User: An exposed leucine, flanked by asparagines and acidic residues, marks a helical site on an archaeal HEPN protein. I have a 67-residue minibinder for this target.

Target sequence: MKKQTINLRKLVKLKILQIVEPSENLKNSYLQKSDDSLKSAKILSTNGQYADAIALSYFSMYYSVLALFYLIGVKSENHNASIFLLKRIFDIDNEVIKKAKFERKDKQYYPNFAVSEKEVLDALISAEDFNAEILNFITGLTFKDRDSYFKKAKDFLEIY

Starting binder: SKSGIPRVEAFKVLYRALRLLGLSQYFDDEDLKKMAEEFDFSGINTSGLSESDLSRLYDFFIKFKNR

Folding the sequences together gives this model.
């Protein structure tokens, strides 16, 4: 199946995708945003706010990806580009977060009661597993690995 | 040796346990790295944490934080 093409040249030209100074502080801040989003998703789930919980479970996953990006020195303001780069630069499987993004978008116009409890519990489990996988990747990086990924991202994005 | 589980599975156990116990705000990713290396995962049901698993993990988290 043909997928929608991301116009990377345009995103780089508009500074939506950028090479930036690697930052431990921003990595930590986005890991915190990820944790907070997942906590909020669980609260919403226990209160029957299922569609909102699915949305926050996706954002939790997205913020963990951005934490990795800032650790390396990549800034991204586009969800599809970030998900693409996760696979392209880091060789991390992106199908789980792609599905979560689709589910968030599919459910955004649903009233909360129209989303099943099973759907929200599955989304929460997927986000927990995904975030743990990203944390495992981040904490396994050496300083040489970080420098290597920075150079790879720079070479890829600065063609334009 | 401590355990035979893959490192990523150790992270999933710790990440989930911290959230179940309401402790995630007290530990950062460097703490998780150290805890994944130090905790003995022998006997932990990685597909579903029991009350005794959570009790073992809670005691470990508190001791880890207080040192």
């Amino acid at each position: 199946m043909k997928k929608q093409t991301i116009n990377l040249r345009k995103l780089v030209k508009l500074k939506i995708l950028q090479i930036v100074e690697p930052s431990e502080n921003l990595k930590n801040s986005y890991l915190q945003k990820s944790d907070d989003s997942l906590k909020s998703a669980k609260i919403l789930s226990t209160n029957g706010q299922y569609a909102d919980a699915i949305a926050l479970s996706y954002f939790s996953m997205y913020y963990s990806v951005l934490a990795l990006f800032y650790l390396i020195g990549v800034k991204s303001e586009n969800h599809n580009a970030s998900i693409f780069l996760l696979k392209r630069i880091f060789d991390i499987d992106n199908e789980v977060i792609k599905k979560a993004k689709f589910e968030r978008k599919d459910k955004q116009y649903y009233p909360n009661f129209a989303v099943s409890e099973k759907e929200v519990l599955d989304a929460l489990i997927s986000a927990e597993d995904f975030n743990a996988e990203i944390l495992n990747f981040i904490t396994g990086l050496t300083f040489k690995d970080r420098d290597s990924y920075f150079k790879k991202a720079k070479d890829f994005l600065e063609i334009y | 040796s401590k355990s035979g589980i893959p490192r990523v599975e150790a992270f999933k156990v710790l990440y989930r346990a911290l959230r179940l116990l309401g402790l995630s705000q007290y530990f950062d990713d460097e703490d998780l790295k150290k805890m994944a290396e130090e905790f003995d995962f022998s006997g932990i049901n990685t597909s579903g944490l029991s009350e005794s698993d959570l009790s073992r993990l809670y005691d470990f988290f508190i001791k880890f934080k207080n040192r």

How do they meet?

Model: The binder's first helix lies across that leucine, Leu135, and the surrounding target stretch from Glu128 to Thr139. A loop and the second helix add contacts, including with target Leu31, Asp35 and Lys39. All structures and binding effects here are computed, not measured. Each step is compared with the parent sequence, the best design so far.

User: Binder Arg19, in the first helix, forms a salt bridge with target Asp35. What does R19K do to complex formation?

Model: Complex formation is predicted to be strongly disfavoured. Lys19 keeps the bridge and adds packing against target Leu38, but binder Ser24 loses its hydrogen bond to Asp35. Positive charge alone apparently cannot replace arginine.

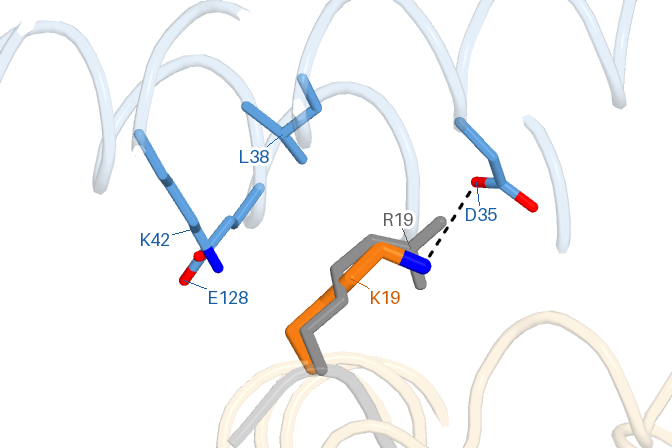
R19K near target Asp35, Leu38, Lys42 and Glu128, with the old side chain gray, the new one orange and target residues blue. Each close-up shows one of several predicted models, with close polar atoms joined by dashes; the text counts only contacts that most of the models share.

User: Is R19S, at the same salt bridge, predicted to bind more strongly?

Model: No, it appears to bind more weakly. Ser19 hydrogen-bonds to target Lys42 and binder Tyr15 to Asp35, but the salt bridge and Ser24's bond are gone. Both substitutions may disturb the polar network around Asp35, though the contacts don't explain why serine costs less than lysine.

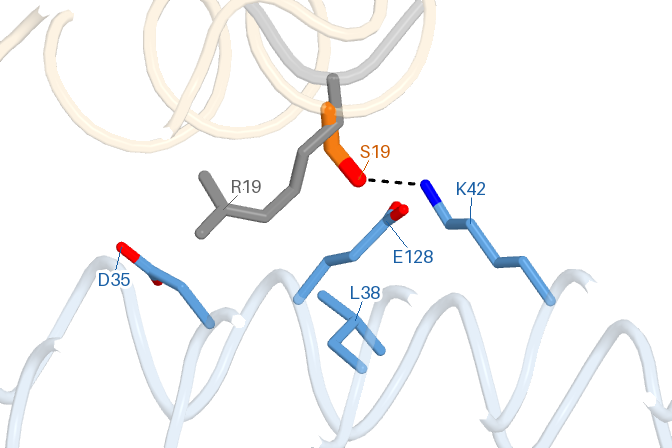
R19S near target Asp35, Leu38, Lys42 and Glu128.

User: Gln25, in the binder's loop, hydrogen-bonds to target Lys39. Rate Q25F.

Model: Very harmful to predicted binding, most likely. No reliable complex emerges. Phenylalanine's side chain cannot make that hydrogen bond, which may help hold the loop in place.

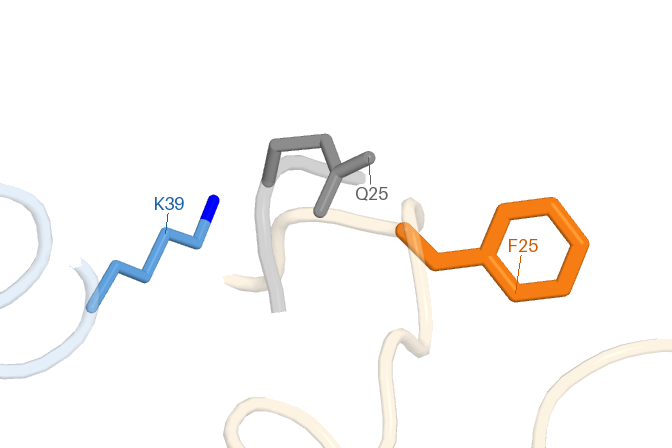
Q25F overlaid on the parent pose, beside target Lys39.

User: Phe11, in the binder's first helix, rests against target Leu135, Asn136 and Thr139. Predict the outcome of F11Y.

Model: Complex formation is predicted to be strongly favoured, and F11Y joins the parent sequence. Tyr11 packs against Ala132, Leu135 and Asn136 and hydrogen-bonds to Thr139. Binder Val8 picks up Ala132, while Arg7 and Tyr15 lose hydrogen bonds to Thr139 and Asn131, respectively. A ring tipped with a hydroxyl probably suits this small greasy patch with its polar rim.

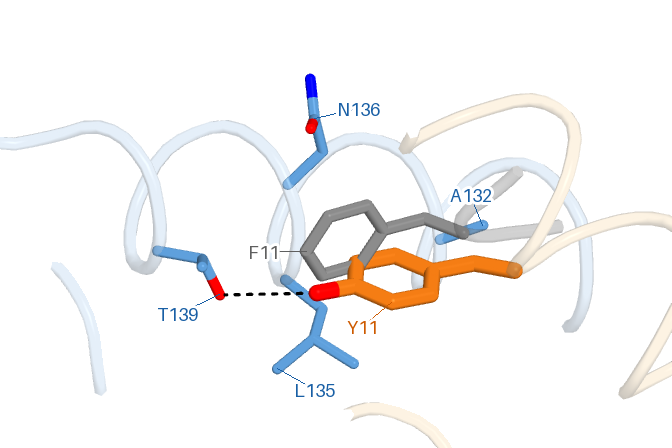
F11Y among target Ala132, Leu135, Asn136 and Thr139.

User: Next along the helix, Lys12 lies against target Asp129, Ala132 and Glu133, forming a salt bridge with the last. Does K12L bind more strongly?

Model: No, it is predicted to bind far more weakly, with no dependable placement. Leucine offers hydrocarbon for packing but presumably leaves two carboxylates without a positive partner.

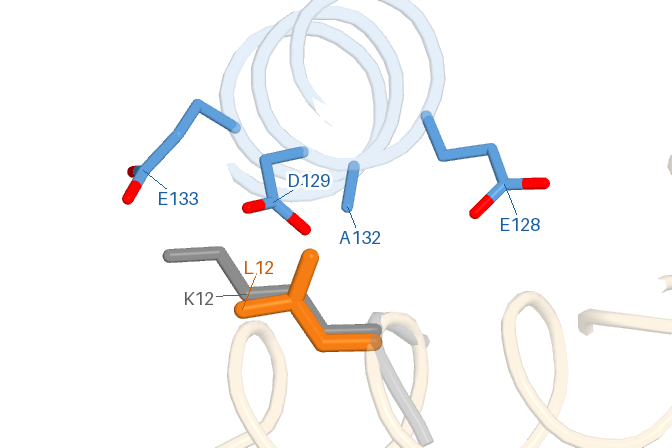
K12L overlaid on the parent pose, near target Glu128, Asp129, Ala132 and Glu133.

User: Binder Tyr15, a turn further on, contacts target Leu38, Glu128, Asn131 and Ala132. How does Y15M rate?

Model: Harmful, going by the prediction. The binder shifts, and Met15 touches Asn131, Ala132 and Leu135 but misses Leu38 and Glu128. New salt bridges from binder Lys12 to Asp129 and Arg16 to Glu128 do not compensate. The broad ring may be better at spanning the two target helices.

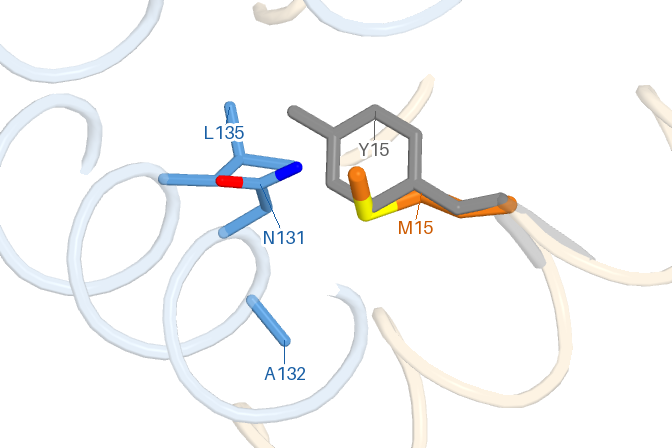
Y15M with the earlier binder overlaid on the new pose, near target Asn131, Ala132 and Leu135.

User: Back to Lys12 and its bridge to target Glu133. What is the outcome of K12Y?

Model: Complex formation is expected to be heavily disfavoured, and the binder finds no convincing position. Tyrosine can donate a hydrogen bond, but that seems a poor replacement for a charge on this acidic patch.

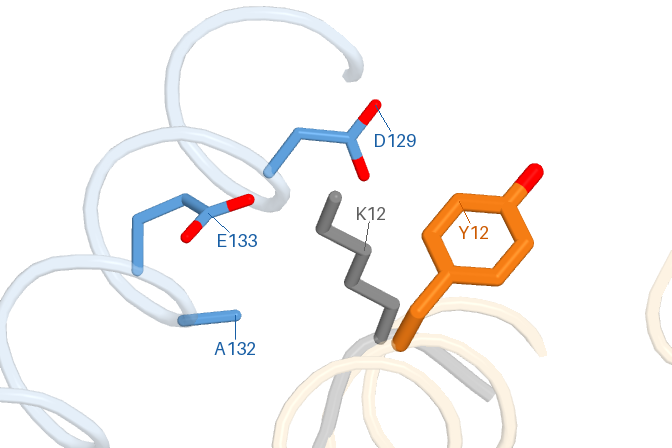
K12Y overlaid on the parent pose, near target Asp129, Ala132 and Glu133.

User: Y15E replaces the ring lying between target Leu38 and Glu128. Is stronger binding predicted?

Model: No, binding appears much weaker, and the complex cannot be modelled with confidence. Like methionine, glutamate gives up the ring's packing, and its negative charge near Glu128 probably adds repulsion.

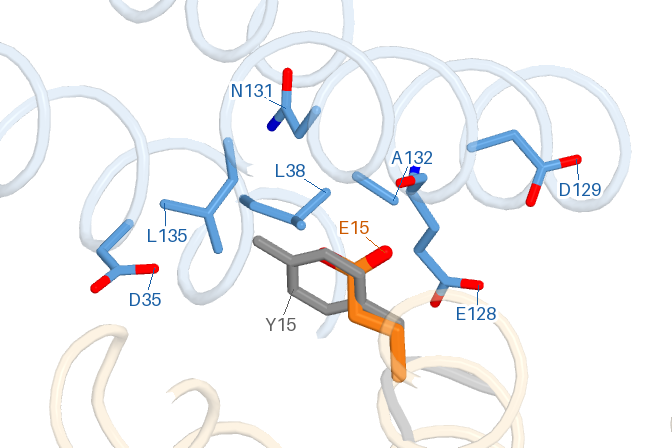
Y15E overlaid on the parent pose, near target Asp35, Leu38, Glu128, Asp129, Asn131, Ala132 and Leu135.

User: Arg16, also in the first helix, only grazes target Glu128 and Asp129 in the parent sequence. Rate R16I.

Model: Most likely very harmful, as the prediction yields no trustworthy complex. Such light contacts don't explain so large a loss. A greasy, branched side chain may sit badly at this acidic edge.

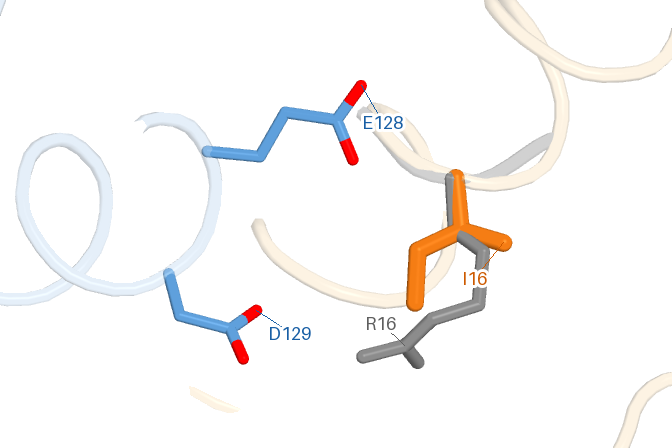
R16I overlaid on the parent pose, near target Glu128 and Asp129.

User: Binder Arg7, early in that helix, hydrogen-bonds to the side chain and backbone of target Asn136 and leans on Thr139. Predict the effect of R7A.

Model: Complex formation is predicted to be sharply disfavoured, with no clear binding mode. Alanine has neither the reach nor the side-chain donors for those bonds, which likely secure this end of the helix.

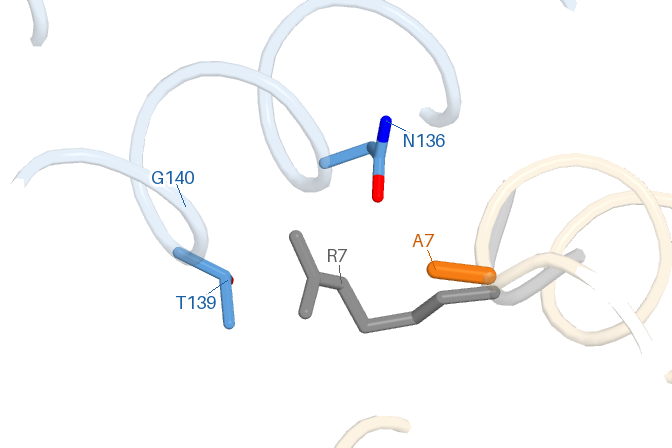
R7A overlaid on the parent pose, near target Asn136, Thr139 and Gly140.

User: Asp29, in the binder's second helix, now touches target Leu135 and Asp35. It makes a backbone hydrogen bond to Asp35, with the two negative charges close together. Does D29Y bind more strongly?

Model: Yes, it is predicted to, and D29Y is carried forward alongside F11Y. Tyr29 retains the backbone bond, packs against target Leu31, Gln32, Asp35 and Leu135, and hydrogen-bonds to Asn28. Relief of repulsion and wider packing probably both help, though this substitution cannot separate them.

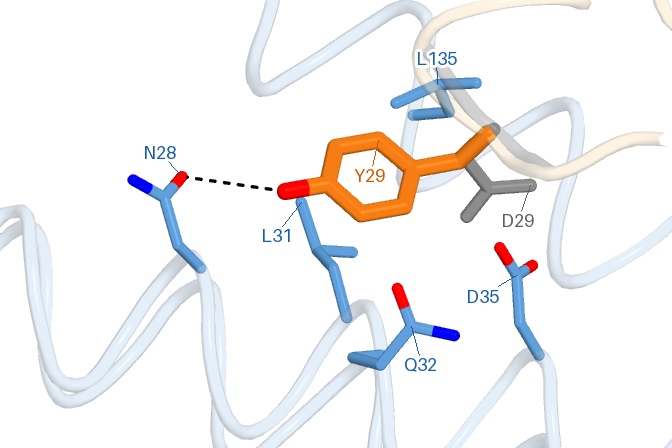
D29Y among target Asn28, Leu31, Gln32, Asp35 and Leu135.

User: Lys12 still pairs with target Glu133 and packs against Asp129 and Ala132. How would you rate K12H?

Model: Very harmful in the prediction, which settles on no credible arrangement. Histidine is shorter and mostly uncharged at neutral pH. Together with leucine and tyrosine, it suggests this position needs a positive charge on a long, flexible chain.

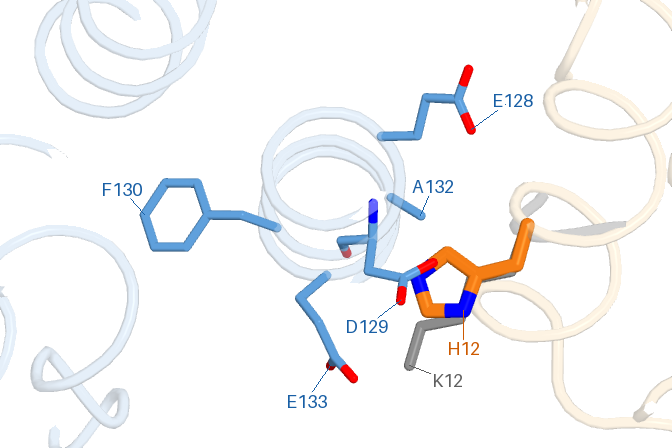
K12H overlaid on the parent pose, near target Glu128, Asp129, Phe130, Ala132 and Glu133.

User: Arg16 now just brushes target Glu128. What does R16S do to complex formation?

Model: It is predicted to leave it essentially unaffected, so the parent sequence stands. Ser16 also makes only glancing contact with Glu128, and binder Arg19 gains packing against target Ile125. The charge at position 16 thus seems dispensable, and isoleucine's penalty, seen in an earlier parent, more likely reflects its shape or greasiness.

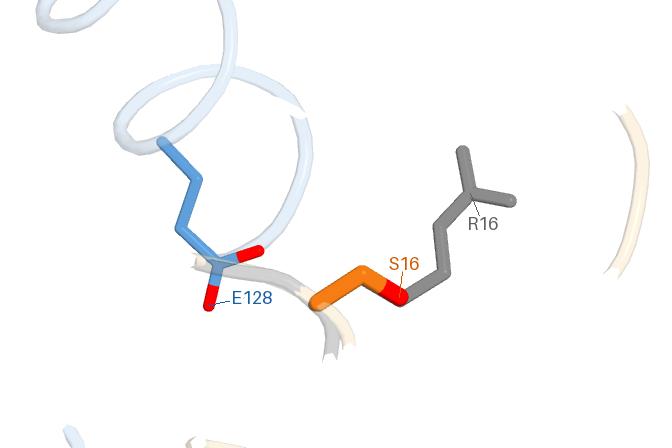
R16S beside target Glu128.

User: Val8, in the binder's first helix, nestles against target Ala132, Glu133 and Asn136. Is V8Y predicted to bind more strongly?

Model: No, it appears to bind far more weakly, and its placement is uncertain. The helices approach closely here, so there is probably too little room for a ring.

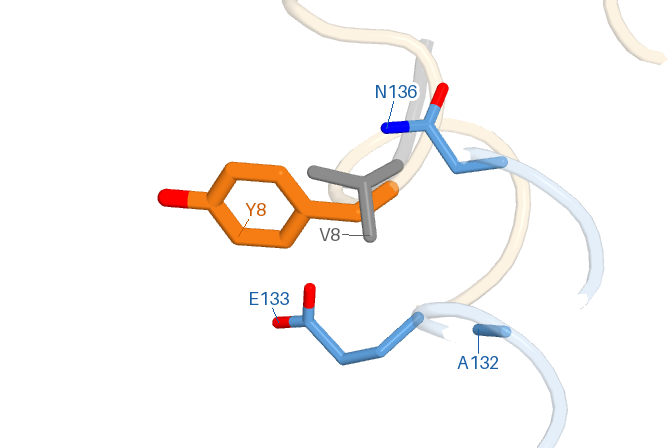
V8Y overlaid on the parent pose, near target Ala132, Glu133 and Asn136.

User: In the current parent, Arg19 packs against target Lys42 and Glu128, and its salt bridge is with Glu128. Rate R19Q.

Model: Very harmful, most likely, since no reliable complex is predicted. Neutral glutamine cannot form the bridge. Because lysine also fared badly earlier, arginine's reach and broad guanidinium group may matter as well as its charge.

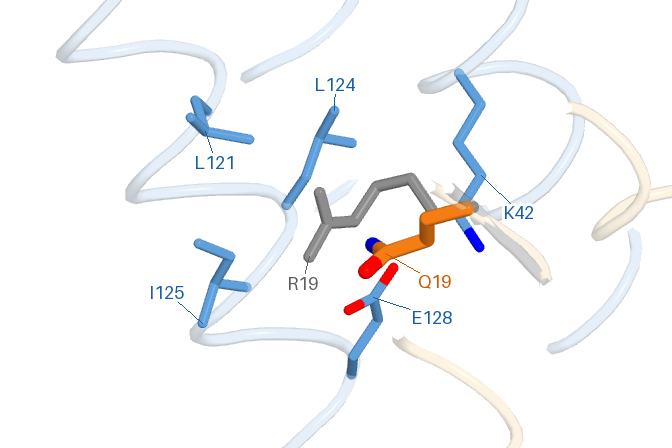
R19Q overlaid on the parent pose, near target Lys42, Leu121, Leu124, Ile125 and Glu128.

User: Tyr15 still sits against target Leu38, Glu128, Asn131 and Ala132. Predict the outcome of Y15R.

Model: Complex formation is predicted to be strongly disfavoured. Arg15 forms a salt bridge with target Asp35, and binder Asp28 no longer lies close to that like charge, but the ring's packing is lost. As with methionine and glutamate, aromatic coverage seems to be what is missing.

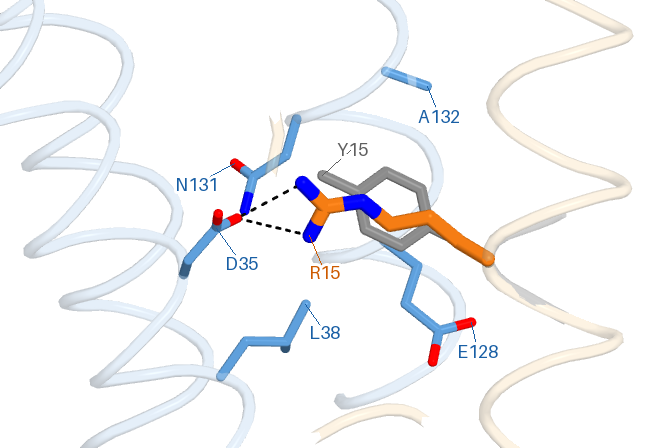
Y15R near target Asp35, Leu38, Glu128, Asn131 and Ala132.

User: Which design comes out best?

Model: F11Y/D29Y, which has a confidently modelled interface and is predicted to bind far better than the start.

Final binder: SKSGIPRVEAYKVLYRALRLLGLSQYFDYEDLKKMAEEFDFSGINTSGLSESDLSRLYDFFIKFKNR

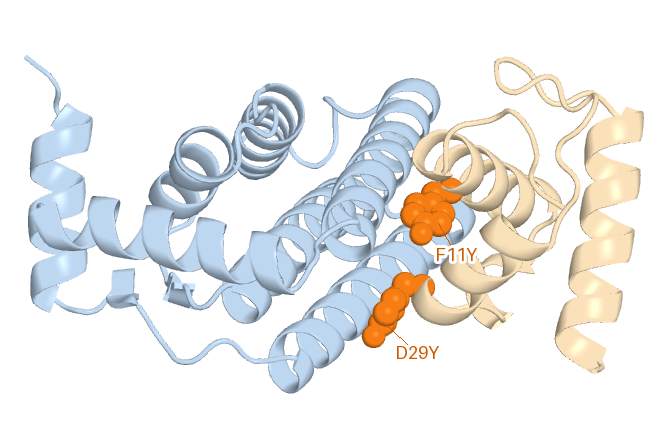
The final complex, with the target pale blue, the binder pale orange and the substituted side chains, Tyr11 and Tyr29, as orange spheres.

User: What does this target want from a binder?

Model: The predictions favour aromatic packing surrounded by well-placed polar contacts. Binder Tyr11 covers target Ala132, Leu135 and Asn136, although its hydrogen bond to Thr139 is absent from the final model. Tyr15 spans Leu38 and the helix bearing Asn131, while Tyr29 reaches Leu31 and Leu135.

Around these rings, the predictions favour arginine at 7 for hydrogen bonds to target Asn136, lysine at 12 for Glu133, and arginine at 19 for Glu128. Position 8 seems to need a compact side chain such as valine, and position 25 a polar one such as glutamine to engage Lys39. Position 16 tolerates arginine or serine.

They disfavour a large ring at 8 or 25, isoleucine at 16, removing the charge at 12 or the arginines at 7 and 19, and an acid at 15 or 29, close to the target's own carboxylates. Giving up the ring at 15 is costly even when a new salt bridge forms.